# Side-chain swaps in a minibinder against PTS enzyme I

Target, a PTS family porter (enzyme I) from Actinomycetes, possibly a single domain: MVVRAPFAARVLPLSGVPDPVFASGVVGPGLALEPSSQARCLTVHSPINGVVTKLKPHAAIVTSTGGASILVHLGIDTVNLRGKGFAALVDEGEIVAAGDPLIHWDLMPARAARLCVYVPLIVISGHETALLHGPDDLPARCTVLDPLFEVAALQ

Starting binder, 80 residues: RLEDRFVLRYFYNPDVLRIFFVDRRTGELYEREVDWSGLDASQKIRAFFGVFLELRERFGPEAYPEISRAFRRFYLERIL

Predicted starting complex, target first:
Amino acid sequence: MVVRAPFAARVLPLSGVPDPVFASGVVGPGLALEPSSQARCLTVHSPINGVVTKLKPHAAIVTSTGGASILVHLGIDTVNLRGKGFAALVDEGEIVAAGDPLIHWDLMPARAARLCVYVPLIVISGHETALLHGPDDLPARCTVLDPLFEVAALQ
Amino acid sequence: RLEDRFVLRYFYNPDVLRIFFVDRRTGELYEREVDWSGLDASQKIRAFFGVFLELRERFGPEAYPEISRAFRRFYLERIL
């Protein structure tokens, strides 16, 4: 299964996230996305086909029919914003395709609070991941639906 | 019959985190109580992450799967 970019961003390894929990990989494998420094708002799109199994203002989990679950976490410590700047565009339990809009994000509340706006994109189901690129070969940038990495099929 | 060598259990409420960890092969026991009253969600996550790092250092790589599984569950509960 291919995990695709949820918005236009700079791509970086999880080790570049200023959150030691995400950076350590203990939550799961993946990468991080940085919105443009000039972005005031963006639409977050589903990275896979599946069901929205968890939806919070600042985060979504989409689970494929194969059981792989992908976390899209908008910013760092953004749970502390208590929903400020976030608007859900779907409901929890809704079926989505890759590229379907999930969340509208106004980044200004996070920036005003001096929070990091990096977005971890994580496999949280324990599935094996296959890099589309080596650790040193990550694309510098992506746009919506660009392939980022693969998740192994369940057997 | 399979037996887990390492067992981590944790319990929490708004004021307190309690952690119990045992190496069932050696009988080594770790118990910790953390007063986290007044901490926000991010501060509570960081408090538990400090215990996670201490456990990893003390019990070594063979314990990492159990420690990581428990902390991952806790972390996802707190950020979602």
């Amino acid at each position: 299964m291919v995990v695709r970019a949820p918005f236009a961003a700079r791509v970086l390894p999880l080790s570049g996230v200023p959150d030691p929990v995400f950076a350590s990989g203990v939550v799961g494998p993946g990468l991080a996305l940085e919105p443009s420094s000039q972005a005031r708002c963006l639409t977050v799109h589903s990275p896979i086909n599946g069901v929205v199994t968890k939806l919070k203002p600042h985060a979504a989990i989409v689970t494929s029919t194969g059981g792989a679950s992908i976390l899209v976490h908008l910013g760092i410590d953004t749970v502390n914003l208590r929903g400020k700047g976030f608007a859900a565009l779907v409901d929890e339990g809704e079926i989505v395709a890759a590229g379907d809009p999930l969340i509208h994000w106004d980044l200004m509340p996070a920036r005003a609070a001096r929070l990091c706006v990096y977005v971890p994109l994580i496999v949280i189901s324990g599935h094996e991941t296959a890099l589309l690129h080596g650790p040193d070969d990550l694309p510098a940038r992506c746009t919506v639906l660009d392939p980022l990495f693969e998740v192994a099929a369940l057997q | 019959r399979l037996e887990d060598r390492f067992v981590l259990r944790y319990f929490y409420n708004p004021d307190v985190l309690r952690i119990f960890f045992v190496d069932r092969r050696t009988g080594e026991l770790y118990e910790r109580e953390v007063d986290w009253s007044g901490l926000d969600a991010s501060q509570k996550i960081r408090a538990f992450f400090g215990v996670f790092l201490e456990l990893r250092e003390r019990f070594g790589p063979e314990a990492y799967p159990e420690i990581s599984r428990a902390f991952r569950r806790f972390y996802l509960e707190r950020i979602l």

The target site includes a hydrophobic patch (Pro20, Val21, Phe22, Val26, Val27), acidic Asp19 and Asp77, and strands bearing Lys54, Lys56 and Ile61. All structures and binding changes here are computed, and none is confirmed by measurement.

Each trial modifies the baseline, the best design so far. Swaps are always in the binder, and the residues they contact belong to the target.

## Trial 1

Phe52, in helix 1, packs against target Val26. In helix 2, Ser68 grazes Val26 and Arg78 grazes Val79. Is it true that F52R/S68D/R78P would leave binding unaffected?

Prediction: No, binding would drop, and no reliable pose emerges. Charges beside a valine or proline within a helix could be responsible. The baseline stays.

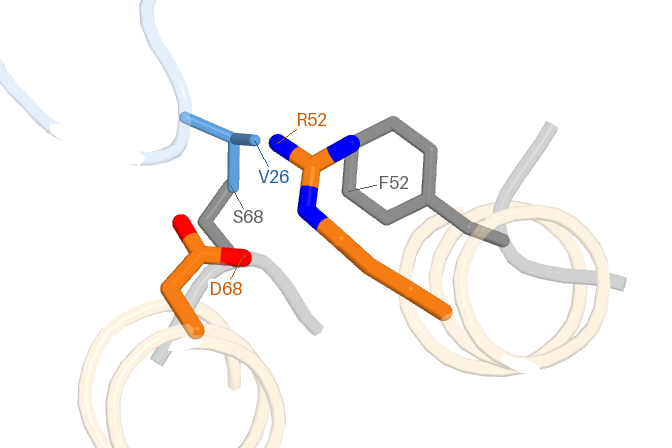
F52R and S68D near target Val26, with old side chains gray, new ones orange and target residues blue. Here and below, any dashes link polar atoms that lie close in one sampled model; the description keeps to bonds found in a majority of the models.

## Trial 2

Binder Leu39 and Arg58 make no steady contact, while Tyr75 in helix 2 hydrogen-bonds to Asp19 and touches Val21, Phe22 and Val27. True or false: L39Y/R58E/Y75W changes binding very little.

Prediction: True, so the baseline stays. Trp75 trades Asp19 and Val21 for Leu71 and His73, and binder Ile79 loses its backbone hydrogen bond to His58. Gains and losses may cancel.

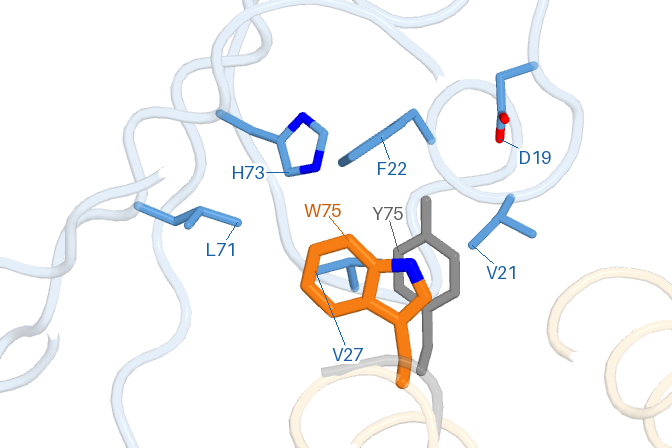
Y75W with target Asp19, Val21, Phe22, Val27, Leu71 and His73.

## Trial 3

Phe49 in helix 1 covers Pro20 and Val21, and Tyr75 lies on the same patch. Terminal Leu80 touches Lys54, Lys56 and Ile61. Verdict on F49Y/Y75H/L80Q?

Prediction: Detrimental, with no dependable pose. All three swaps add polarity, which may weaken packing, but their effects cannot be separated.

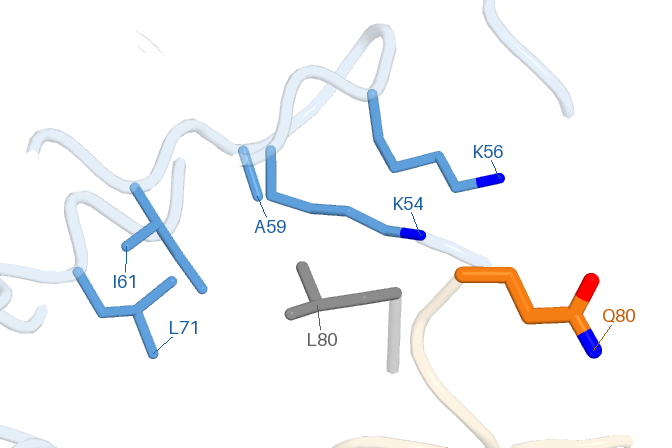
L80Q, laid onto the baseline's pose, near target Lys54, Lys56 and Ile61.

## Trial 4

Loop residue Asp40 brushes Asn80, Leu76 in helix 2 touches Val27 and Ile124, and Leu80 lies on the strands. Would D40E/L76D/L80E leave binding unaffected?

Prediction: No, binding would drop, and the pose is uncertain. Burying Asp76 against hydrophobic residues is one plausible cost.

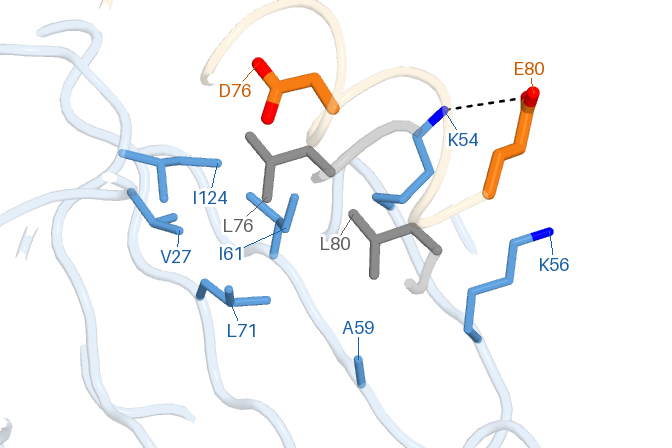
L76D and L80E with target Val27, Lys54, Lys56, Ile61 and Ile124.

## Trial 5

Phe52 touches Val26, and Tyr75 bonds to Asp19. Arg72 in helix 2 packs on Val27 and hydrogen-bonds to the Val26 and Val27 backbone. True or false: F52Y/R72Q/Y75F changes binding very little.

Prediction: False; binding improves, and this becomes the baseline. Tyr52 keeps Val26, Gln72 keeps the Val27 bond, and Phe75 keeps its packing without the Asp19 bond. Binder Phe49 gains Ser24 and Val26, and Ile79 gains Val79. The binder may sit more snugly, though no single swap can be credited.

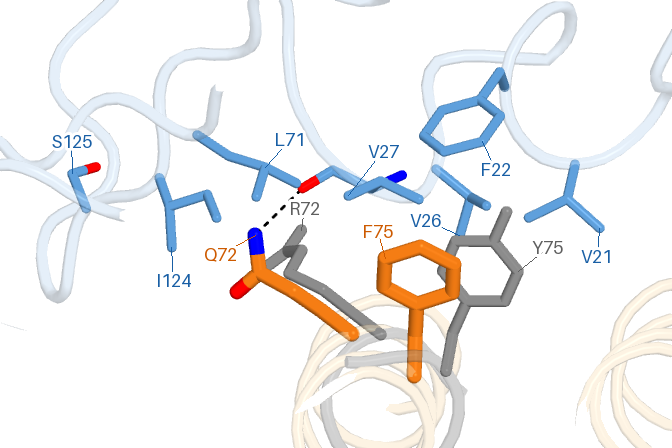
Y75F and R72Q with target Val21, Phe22, Val26 and Val27.

## Trial 6

Phe49 now spans Pro20, Val21, Ser24 and Val26. Verdict on F49M?

Prediction: Detrimental, with no reliable pose. Methionine is hydrophobic but flexible, and probably cannot replace the ring's broad face.

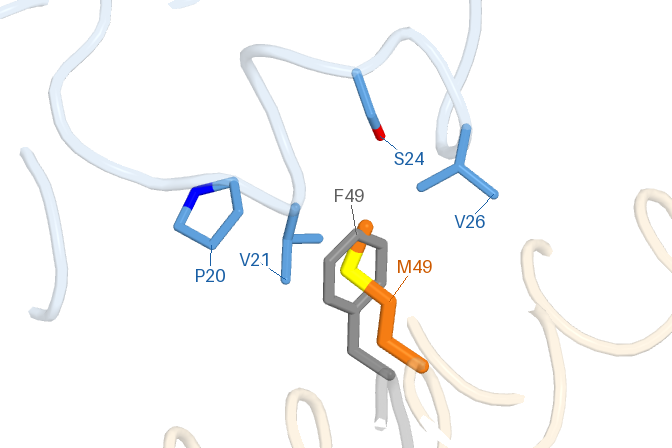
F49M with target Pro20, Val21, Ser24 and Val26.

## Trial 7

Tyr52 rests on Val26. Is it true that Y52E would leave binding unaffected?

Prediction: No, binding would drop, and no trustworthy pose remains. Like the earlier arginine, glutamate puts a charge where an aromatic ring seems to suit the valine.

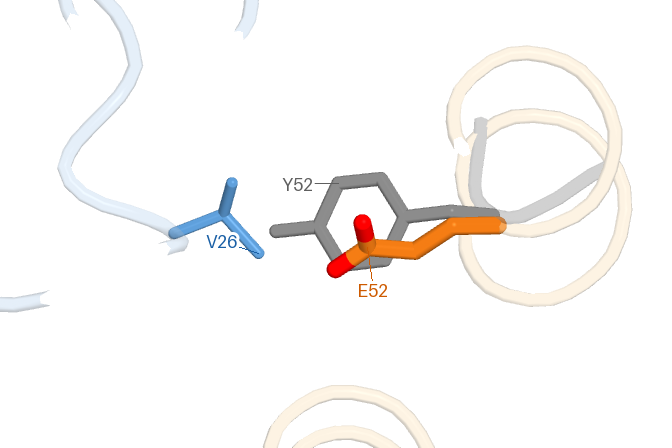
Y52E beside target Val26.

## Trial 8

Ser68 only skims Val26. True or false: S68Q changes binding very little.

Prediction: False; binding improves, and the swap is kept. Gln68 packs against Val26 and hydrogen-bonds to its backbone. It probably supplies reach that serine lacks and a hydrogen-bond donor that aspartate lacks.

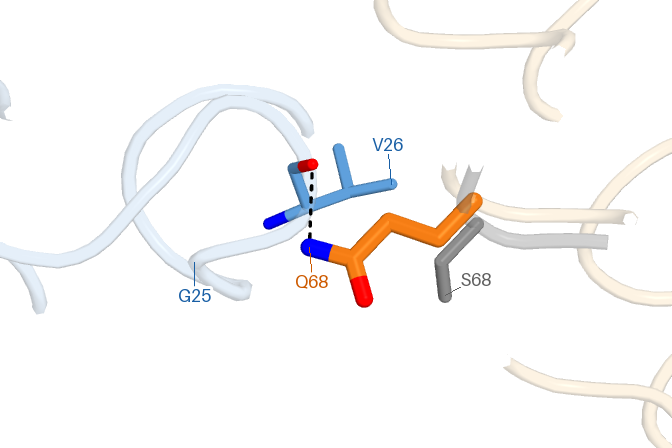
S68Q with target Gly25 and Val26.

## Trial 9

Binder Phe20, in a strand, makes no steady contact. Ala41 in helix 1 touches Val79, which Arg78 grazes. Verdict on F20T/A41P/R78Q?

Prediction: Beneficial, and all three carry forward. Their contacts are essentially unchanged and do not explain the gain. Proline might steady the start of its helix.

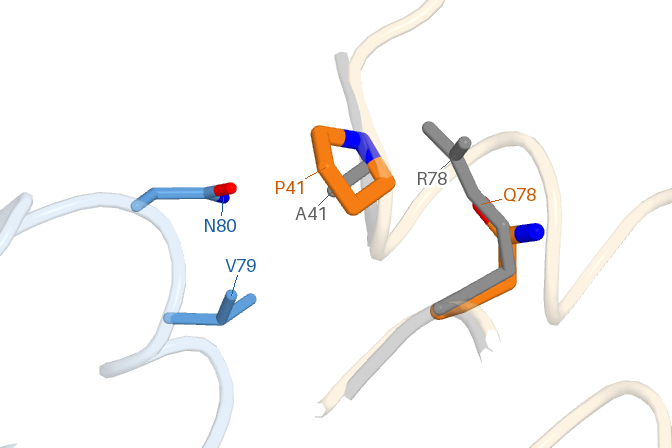
A41P and R78Q near target Val79 and Asn80.

## Trial 10

Ser42 in helix 1 hydrogen-bonds to Asp77 and Asn80. Would S42D leave binding unaffected?

Prediction: No, binding would drop. Asp42 keeps the Asn80 bond but sits close to Asp77, where like charges probably repel. Binder Asp40 also stops packing on Asn80.

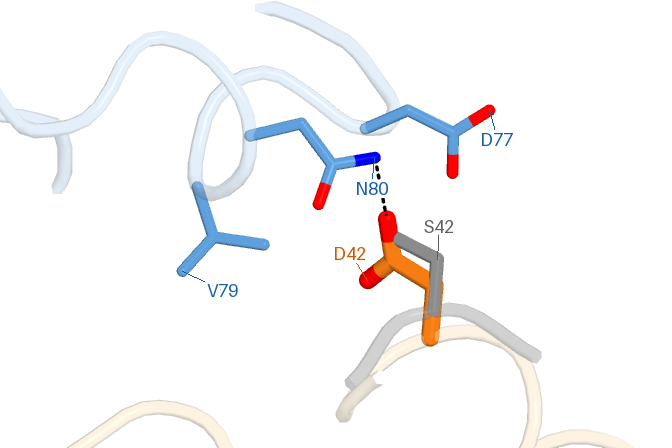
S42D with target Asp77, Val79 and Asn80.

## Trial 11

Pro41 leans on Val79. True or false: P41Q changes binding very little.

Prediction: False; binding deteriorates. Gln41 still touches Val79, but neighboring Asp40 loses its packing on Asn80. Proline's rigidity may help position that loop.

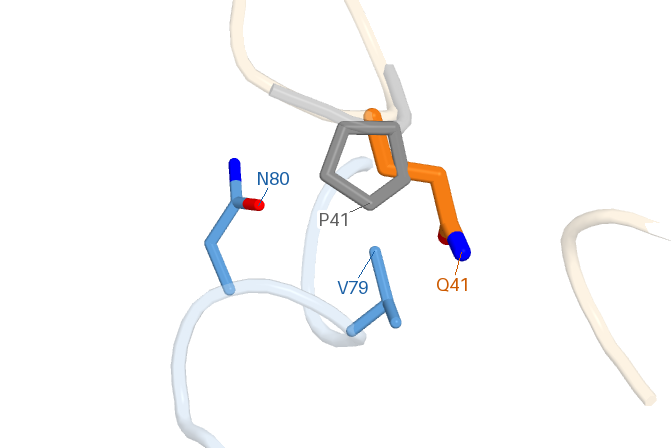
P41Q near target Val79 and Asn80.

## Trial 12

Phe49 still covers Pro20, Val21, Ser24 and Val26. Verdict on F49V?

Prediction: Strongly detrimental, with no credible pose. Short, branched valine likely leaves much of the patch uncovered and suits a helix poorly.

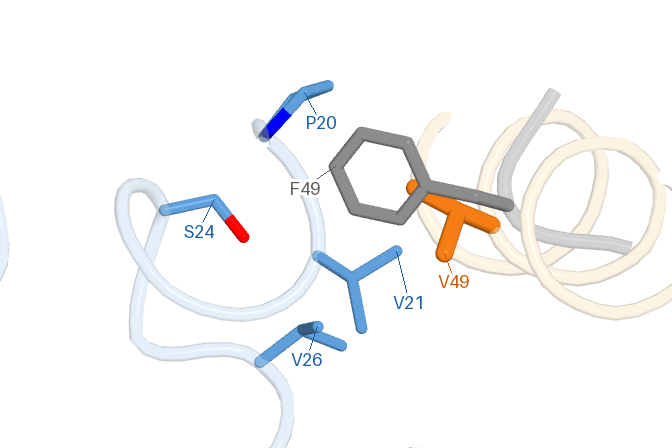
F49V with target Pro20, Val21, Ser24 and Val26.

## Trial 13

Leu80 packs against Lys54, Lys56 and Ile61, and its backbone hydrogen-bonds to Lys56. Is it true that L80A would leave binding unaffected?

Prediction: No, binding would rise, giving a new baseline. Ala80 gives up those contacts and touches Val79. Binder Ile79 gains Ile61, and Phe75 exchanges Val21 for Leu71. A small terminal residue may let its neighbors settle better.

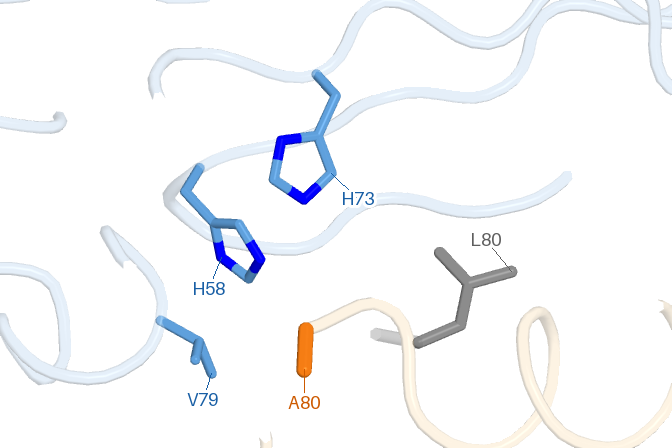
L80A, with the old binder laid onto the new pose, near target His58, His73 and Val79.

## Trial 14

Phe49 covers its patch, binder Arg73 makes no steady contact, and Ala80 touches Val79. True or false: F49Y/R73K/A80M changes binding very little.

Prediction: False; binding deteriorates. Tyr49 loses Ser24, and Met80 reaches the strands around Lys56. Binder Ile79 shifts from Ile61 to Leu71, and Phe75 returns from Leu71 to Val21. Either the added hydroxyl or the bulkier terminus could be costly.

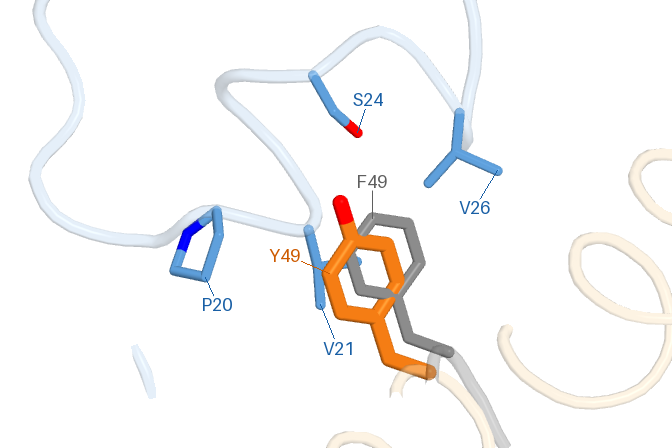
F49Y with target Pro20, Val21, Ser24 and Val26.

## Trial 15

Binder Glu62 and Tyr64 in helix 2 make no steady contact, while Ala80 meets Val79. Verdict on E62D/Y64E/A80M?

Prediction: Detrimental. Met80 packs on the strands and bonds to Lys56 through its backbone, yet Ile79 again loses Ile61 and Phe75 trades Leu71 for Val21. This suggests bulk at position 80 displaces useful packing, though the other swaps may contribute.

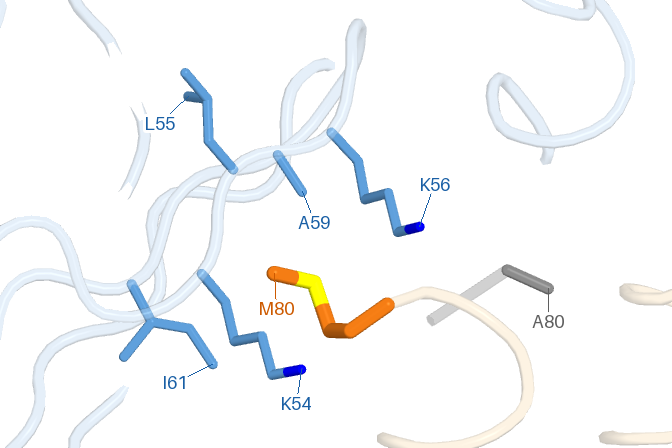
A80M, with the old binder laid onto the new pose, near target Lys54, Lys56 and Ile61.

## Trial 16

Ala80 remains against Val79. Would A80Q alone leave binding unaffected?

Prediction: No, binding would drop. Gln80 merely brushes Lys54 and Lys56, and binder Ile79 loses Ile61. A longer side chain again appears to unsettle its neighbor.

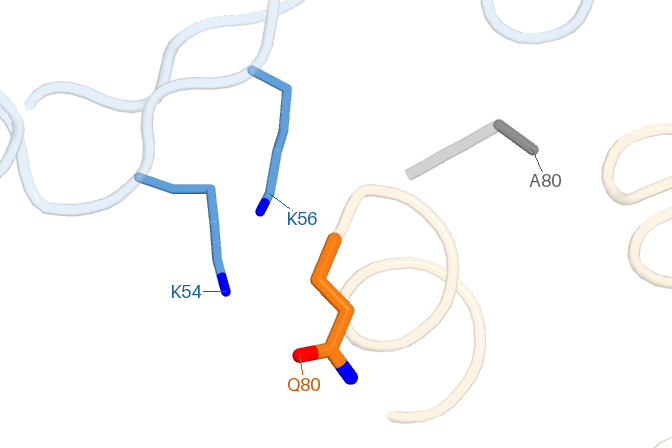
A80Q, with the old binder laid onto the new pose, near target Lys54 and Lys56.

## Trial 17

Glu77 in helix 2 has no steady target contact. True or false: E77Y changes binding very little.

Prediction: False; binding deteriorates. Tyr77 makes no steady contact either, but binder Ile45 loses Val21 and Phe75 loses Leu71. The effect seems indirect, and its cause is unclear.

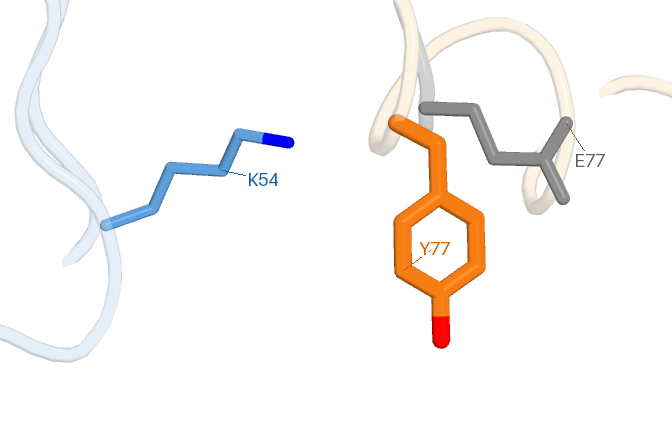
E77Y with target Lys54.

## What this target wants

The best design comes from trial 13 and carries F20T/A41P/F52Y/S68Q/R72Q/Y75F/R78Q/L80A. It has a confidently modelled interface and is predicted to bind far better than the start.

Final sequence: RLEDRFVLRYFYNPDVLRITFVDRRTGELYEREVDWSGLDPSQKIRAFFGVYLELRERFGPEAYPEIQRAFQRFFLEQIA

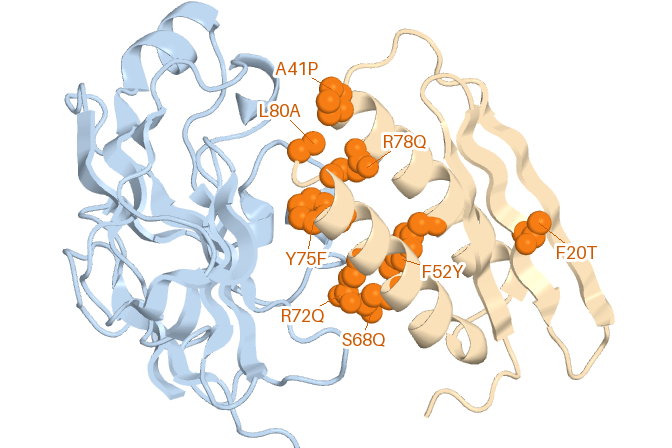
The final complex, with the target pale blue, the binder pale orange and changed side chains as orange spheres.

The predictions favor aromatic cover for the target's hydrophobic patch, from binder Phe49, Tyr52, Phe71 and Phe75, flanked by Ile45 and Leu76. Phenylalanine fares best among the residues tried at 49, while 75 appears to tolerate other large rings.

Around that core, they favor glutamines at 68 and 72 to hydrogen-bond to the target's Val26 and Val27 backbone. Near target Asp77, the modelled interface uses neutral Ser42 and positive Arg46, which also pairs with Asp19. Rigid Pro41 suits target Val79, and a small residue at 80 appears to let binder Ile79 pack on the strands.

The predictions disfavor charges against the hydrophobic patch, an acid at 42, losing the ring at 49, and long side chains at 80, even when these make more contacts of their own.